Mutations in a nanobody designed against a WXG100 family protein

The target was a bacterial protein, a WXG100 family type VII secretion target.

Target sequence: MALNPQQYAQLKAFRDLIATTMDRLGQAQSQAALSQTVGDIAPRWDDVDGDFANVLRDVGNSVWTMPFAQVRPTVSAIVGHLGQQLGEVDQELASG

Starting nanobody, numbered sequentially rather than by an antibody scheme: EVQLVESGGGLVQAGGSLRLSCVASGITISTNLLAWYRQPPGNERDWVATIYRDYTSYADSVKGRFTVSRDNAKNTLYLQMNSLEPEDTATYYCWDWNNEIWGQGTLVTVSS

In silico complex, binder last:
């Protein structure tokens, strides 16, 4: 299925959002950094995947009730999930 | 009333298997970010496994032995534990990130 230029641009923008989100989450090495990162990133997902935006907010808010060591593995799992999604999007972009 | 209730813990010999269940009521967990944690006697809670949509992730100490899964029809999260070792002895808790709620825990004791 070939993508027209507008479809390609939209998928590329989504790809870039995924990649940015992974990079920002991977760089968050403290409770404060994670909370700030989520505050910056989650709104960008509201019109793309609102359920995921809320998951980010819930994880970001937990840093005030859970030690960061207990939160960090879940952040890594979210990055893993996004990596899987990025691969799927990159495959679609290459075929179009 | 919103709650998570774990079950399936007990005494098992090393090398054995157990399947833990976490049944949710008052909330639907089908698309939630869910995790299993465990607290060994006298220690802090440690992360064990996470499931989100189709993605699963495990602590290095349990990879290849434990499997997390979800049955949406039963609103239940599972942890299949195989090749159990005495160091797996702990109270196991389920955690729902979306609702920020813990279960009450279920005790697993692995004897040598």
């Amino acid at each position: 299925m070939a993508l027209n230029p507008q479809q390609y641009a939209q998928l590329k923008a989504f790809r870039d959002l995924i990649a940015t989100t992974m990079d920002r989450l991977g760089q968050a090495q403290s409770q404060a950094a994670l909370s700030q990162t989520v505050g910056d990133i989650a709104p960008r997902w509201d019109d793309v995947d609102g359920d995921f935006a809320n998951v980010l907010r819930d994880v970001g808010n937990s840093v005030w009730t859970m030690p960061f060591a207990q939160v960090r593995p879940t952040v890594s799992a979210i990055v893993g999930h996004l990596g899987q999604q990025l691969g799927e999007v990159d495959q679609e972009l290459a075929s179009g | 009333e919103v709650q998570l209730v774990e079950s399936g813990g007990g005494l098992v010999q090393a090398g054995g298997s157990l399947r833990l269940s976490c049944v949710a009521s008052g909330i639907t967990i089908s698309t939630n970010l869910l995790a299993w944690y465990r607290q060994p006697p006298g220690n802090e809670r440690d992360w064990v496994a996470t499931i989100y949509r189709d993605y699963t992730s495990y602590a290095d100490s349990v990879k290849g032995r434990f499997t997390v899964s979800r049955d949406n029809a039963k609103n239940t999260l599972y942890l299949q534990m195989n090749s159990l070792e005495p160091e797996d002895t702990a109270t196991y808790y389920c955690w729902d990130w979306n609702n920020e709620i813990w279960g009450q825990g279920t005790l697993v004791t692995v004897s040598s």

All structures and binding outcomes described here were predicted by a model, and none was measured.

The first mutant combined Y55L and S57Y in the binder's CDR2, and predicted affinity fell far below that of the starting design. Y55 had rested against target A77, G80 and H81, and S57 against target A77. The mutant could not be placed reliably on the target. Losing a flat ring or adding bulk beside that helix could have been responsible, but the two effects were not separable.

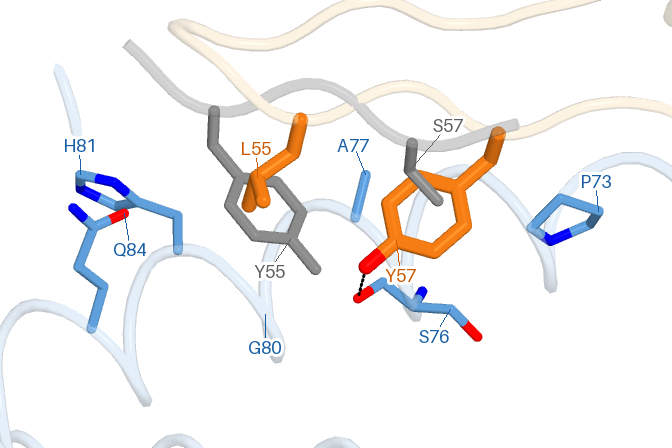
Y55L and S57Y near target A77, G80 and H81, with old side chains in gray, new ones in orange and target residues in blue. The close-ups each come from a single predicted structure, whose polar contacts are dashed; a bond that most other predictions lack is treated as absent in the text.

Pairing L33Q with Y55I was strongly disfavored by the calculation. Binder L33, in CDR1, had contacted target V55, T74 and I78, a largely nonpolar patch that probably suited leucine better than a polar amide. However, the ring at binder position 55 was removed too, and no dependable complex emerged to show which change mattered.

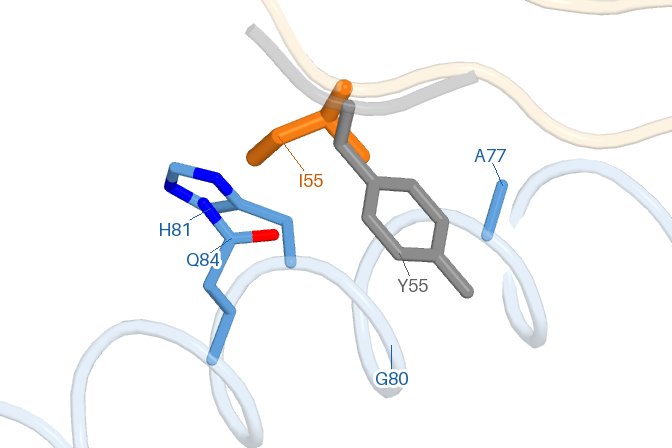
Y55I laid onto the starting design's pose, beside target A77, G80, H81 and Q84.

With R53S and Y55R, predicted binding was much weaker than at the start. Binder R53, in CDR2, had formed a salt bridge with D49 in a target loop, which serine cannot do, while Y55R exchanged an aromatic ring for a flexible, charged chain. The binding geometry was uncertain, so new contacts could not be assigned.

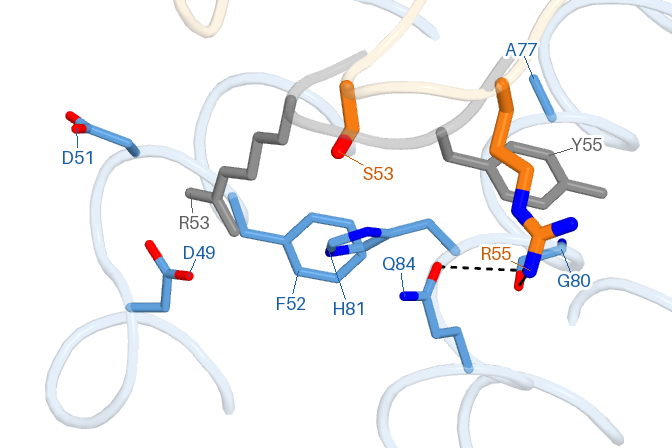
R53S and Y55R with target D49, F52, A77, G80 and H81.

The single mutation Y52V was predicted to be highly damaging to the starting design. Binder Y52, also in CDR2, had lain against target F52, V55 and H81, spanning two helical segments. With valine, the model found no convincing arrangement, suggesting that this particular background depended on the reach of the larger side chain.

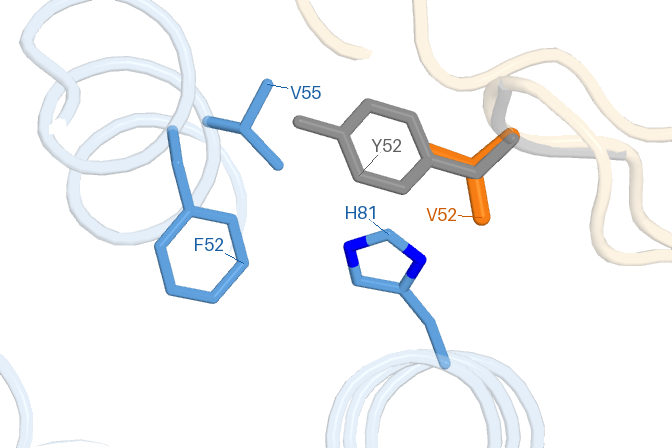
Y52V superimposed on the starting design's pose, with target F52, V55 and H81.

R53L with N98D had a large negative predicted effect. Leucine removed the charge that had paired with target D49. Binder N98, in CDR3, had only grazed target V55 and D58, and an aspartate there might have been repelled by D58. Both mutations made the binder more negative opposite acidic residues, a plausible explanation that could not be checked without a reliable complex.

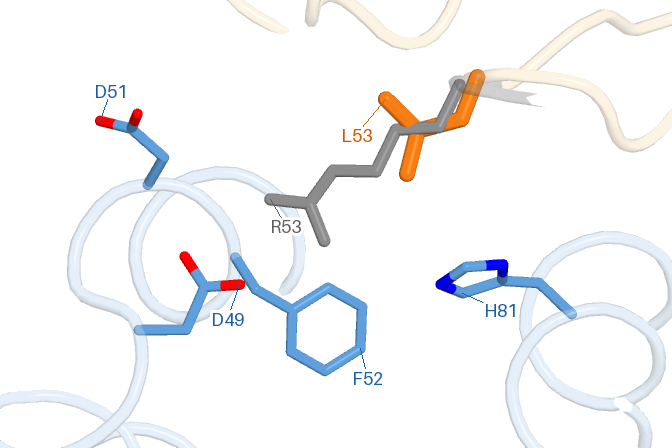
R53L beside target D49, D51, F52 and H81.

Predicted affinity also fell sharply for R53S with E100W. Binder E100, in CDR3, had sat near the like-charged target D58, so removing its charge could have relieved some repulsion. Any such benefit appeared to be outweighed by the loss of the R53 salt bridge, the bulk of tryptophan, or both. The mutant's position on the target was unresolved.

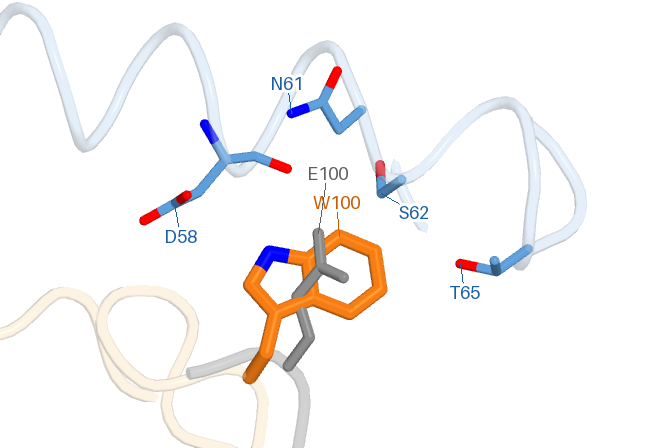
E100W near target D58, N61, S62 and T65.

The next mutant carried T56I and N98R, and predicted affinity rose above that of the starting design. Where asparagine had made only glancing contact, R98 lay against target D58 and formed a salt bridge with it. Binder T50 gained a hydrogen bond to target T74 as W97 lost one, Y37 lost contact with target M66, and E100 was no longer close to target D58. The salt bridge was the likeliest source of the gain, since binder position 56 had no consistent target contact before or after, but neither mutation was tested alone. Both were carried forward in the running best.

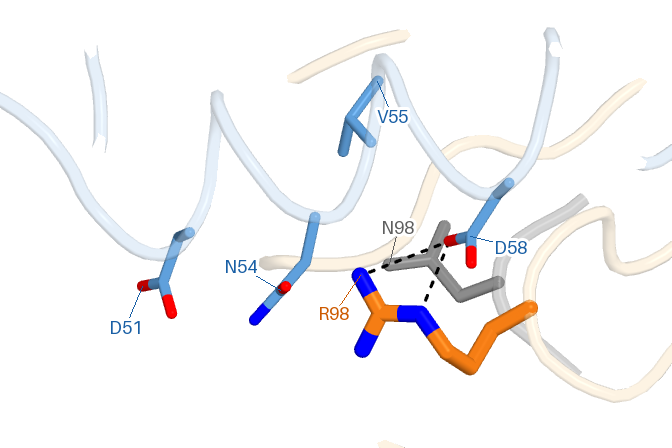
N98R with target D51, N54, V55 and D58.

Introducing R53T and R98F into this running best made predicted binding far weaker. The two arginines had paired with target D49 and D58, respectively, and neither replacement could supply a positive charge. No trustworthy complex was obtained, consistent with a need for at least one of these salt bridges.

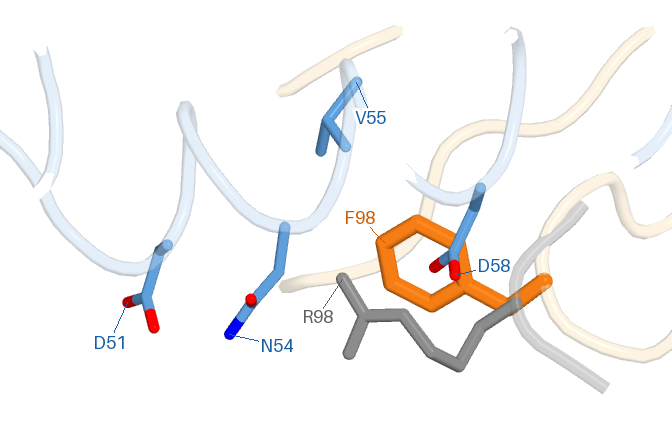
R98F beside target D51, N54, V55 and D58.

The calculation strongly disfavored L33I combined with W97Y. I33 kept the leucine's contacts with target V55 and T74 and added V59 and I78. In CDR3, W97 had touched target V59, S62, M66, V71 and T74; tyrosine gave up M66 and V71 but reached D58 and hydrogen-bonded to T74. These contacts did not readily explain so large a fall.

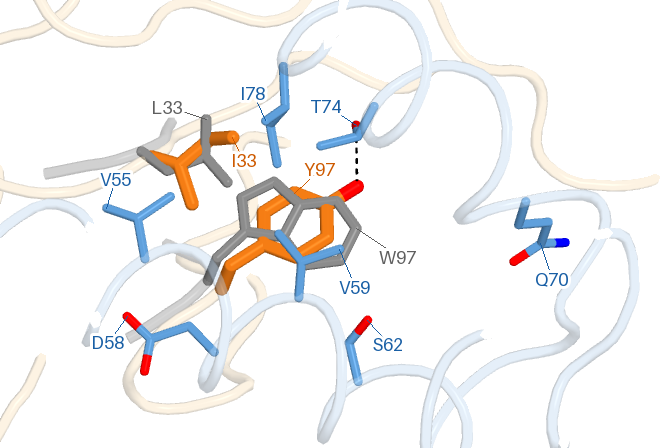
L33I and W97Y among target V55, D58, V59, S62, T74 and I78.

Y55W with R98V was predicted to be tolerated, with little net change, and the running best was retained. W55 kept target H81 but traded A77 and G80 for target F52, while V98 lost the salt bridge and scarcely reached target D58. Nearby, binder S57 gained a hydrogen bond to target H81, Y52 lost target F52 and H81, and T50 lost target A77. The rearranged CDR2 contacts may have offset the missing charge pair.

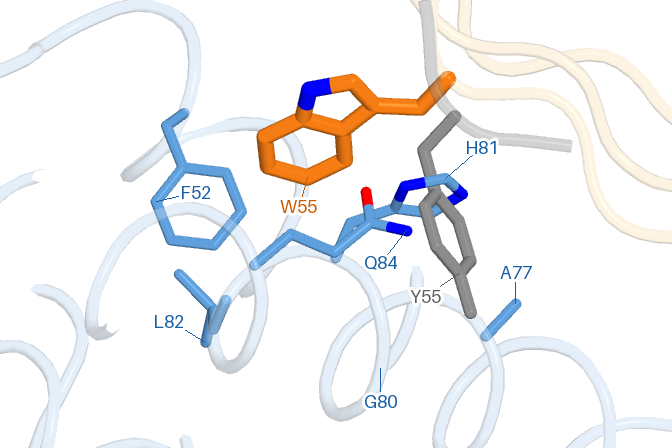
Y55W with target F52, A77, G80 and H81.

For T50S with Y55K, the predicted effect was strongly negative. Serine preserved the hydrogen bond to target T74 but lost the threonine's close packing against T74 and A77. K55 retained only target H81 of the tyrosine's partners, and the backbone hydrogen bond from binder R45 to target Q70 disappeared. The threonine methyl group and the tyrosine ring probably covered this helix better than their replacements did, although their contributions were not separated.

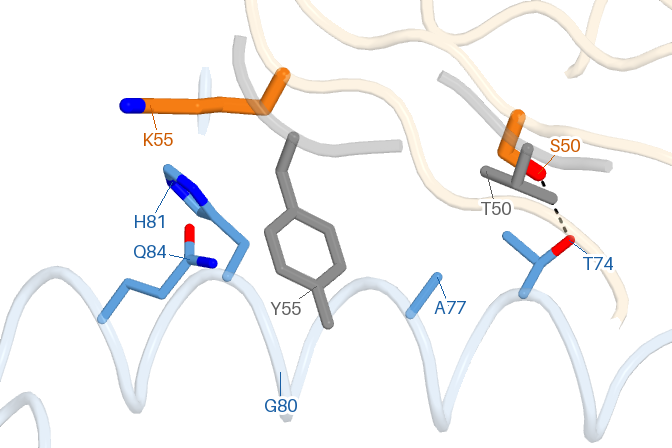
T50S and Y55K beside target T74, A77, G80 and H81.

Y52R alone caused predicted affinity to fall steeply. Arginine kept contact with target V55 but lost target F52 and H81. Its neighbors also suffered: binder R53 lost the salt bridge to target D49, T50 lost target A77, and Y55 lost target G80. A long, charged side chain appeared ill suited to this largely nonpolar site, particularly next to another arginine.

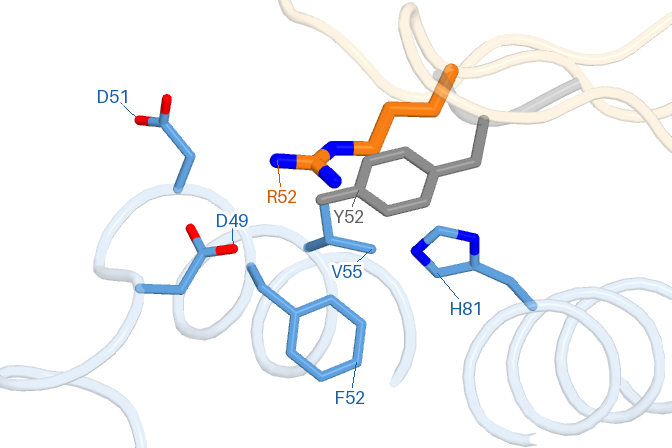
Y52R near target D49, F52, V55 and H81.

Combining Y52W and R98Y was predicted to be severely damaging. W52 still met target F52 and V55, but touched D51 instead of H81. Y98 remained against target D58 without being able to form a salt bridge. Because an earlier mutant had lost that bridge at little net cost, a poor fit of the larger ring at binder position 52 may have contributed.

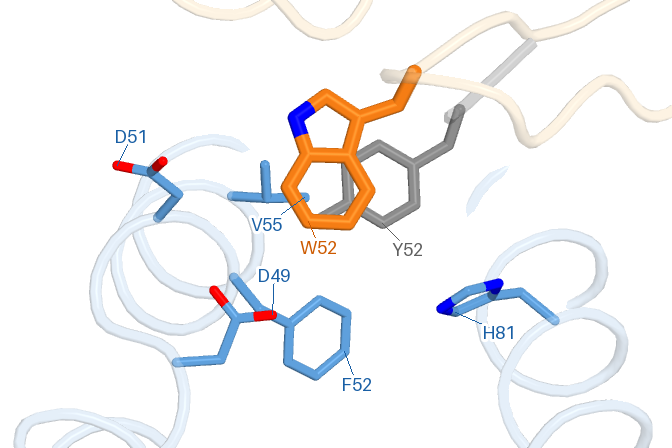
Y52W with target D51, F52, V55 and H81.

W97Y together with E100R was favored by the calculation, and this mutant became the running best. Y97 kept target V59, S62 and T74, relinquished M66 and V71, and added a hydrogen bond to T74. E100 had rested on target T65, whereas R100 only brushed N61 and T65, so any benefit from it may have come from longer-range attraction to the acidic surface around target D58. W97Y had been strongly disfavored alongside L33I in the same background, which suggested that L33I was harmful, that E100R was helpful, or both.

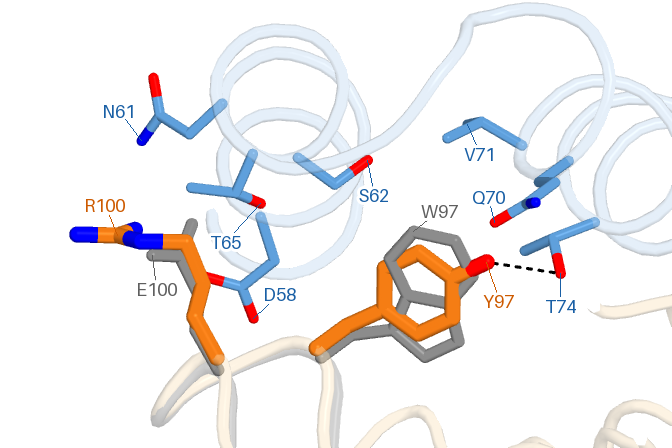
W97Y and E100R near target D58, N61, S62, T65 and T74.

Predicted binding was essentially unchanged by Y52L with Y97H, and neither mutation was kept. L52 retained target V55 and H81 and exchanged target F52 for I78. H97 touched target D58 and T74 and hydrogen-bonded to S62 instead of T74. Binder L33 picked up target V59, which position 97 had lost, and R100 settled against target N61. In this combination, an aromatic ring at binder position 52 appeared dispensable.

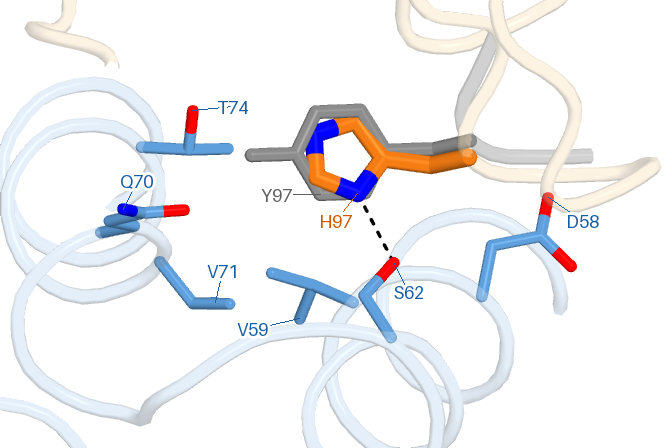
Y97H among target D58, V59, S62 and T74.

Y52V was then made in the running best, and predicted binding was stronger. Valine gave up the tyrosine's contacts with target F52 and V55 and sat against A77, I78 and H81. Binder R53 now lay against target F52 and H81 while keeping its salt bridge, and L33 gained target V59. The compact nonpolar side chain seemed to fit the helix while leaving room for the arginine, and it was carried forward. The same mutation had been highly damaging in the starting design, so its predicted effect depended on the intervening mutations, perhaps because the altered CDR3 held the binder in place while CDR2 adjusted.

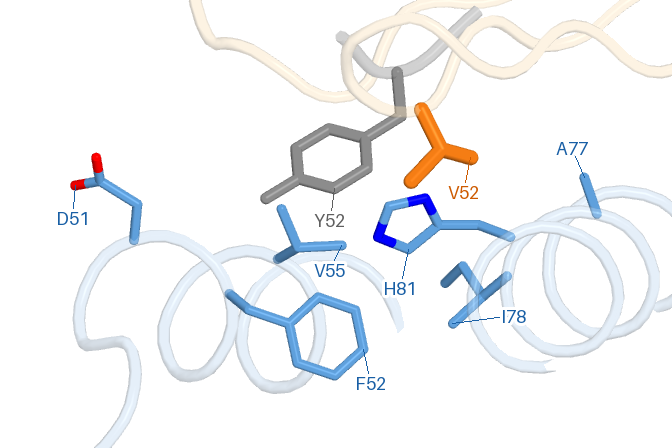
Y52V with target F52, V55, A77, I78 and H81.

With V52T, predicted affinity fell, and valine was retained. Threonine is similar in shape but carries a hydroxyl in place of a methyl group, and it kept no stable contact with target A77, I78 or H81. Binder L33 lost target V59, T50 lost target A77, and R53 lost target F52 while gaining a salt bridge to D51. Binder D54 also came near the like-charged target D49. The comparison suggested that valine's nonpolar surface mattered as well as its size.

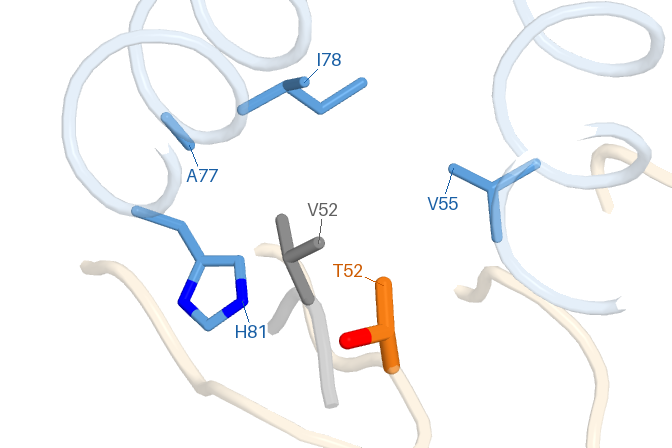
V52T beside target V55, A77, I78 and H81.

The best design overall carried Y52V, T56I, W97Y, N98R and E100R. Its predicted binding was much stronger than that of the starting design, and its interface was modelled with confidence.

Final sequence: EVQLVESGGGLVQAGGSLRLSCVASGITISTNLLAWYRQPPGNERDWVATIVRDYISYADSVKGRFTVSRDNAKNTLYLQMNSLEPEDTATYYCWDYRNRIWGQGTLVTVSS

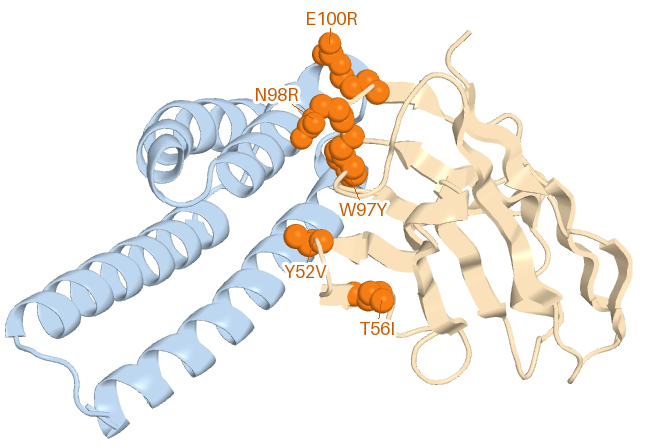
The whole final complex, with the target in pale blue, the binder in pale orange and side chains that differ from the start as orange spheres.

Taken together, the predictions favored a binder that covered the target's helices with nonpolar and aromatic side chains and met its acidic residues with positive charge. Binder L33, T50 and V52 covered target V55, V59, T74, A77, I78 and H81, with T50 and Y97 hydrogen-bonding to T74. Binder position 55 fared best with an aromatic ring near target H81, and position 97 accommodated tyrosine, tryptophan or histidine, depending on the accompanying mutations. Arginines at binder positions 53 and 98 paired with target D49 and D58, and arginine at 100 was favored together with Y97. The framework residues Y37, R45, W47 and W102, along with W95 in CDR3, engaged target M66, Q70 and P73 but were never varied.

The calculation disfavored every mutant that removed binder R53, replaced L33 or T50, or put a nonaromatic residue at position 55, although each of these carried a second mutation. Single mutations gave firmer grounds for avoiding arginine or threonine at binder position 52. A small hydrophobic residue was favored there, but only once T56I and the CDR3 mutations were in place.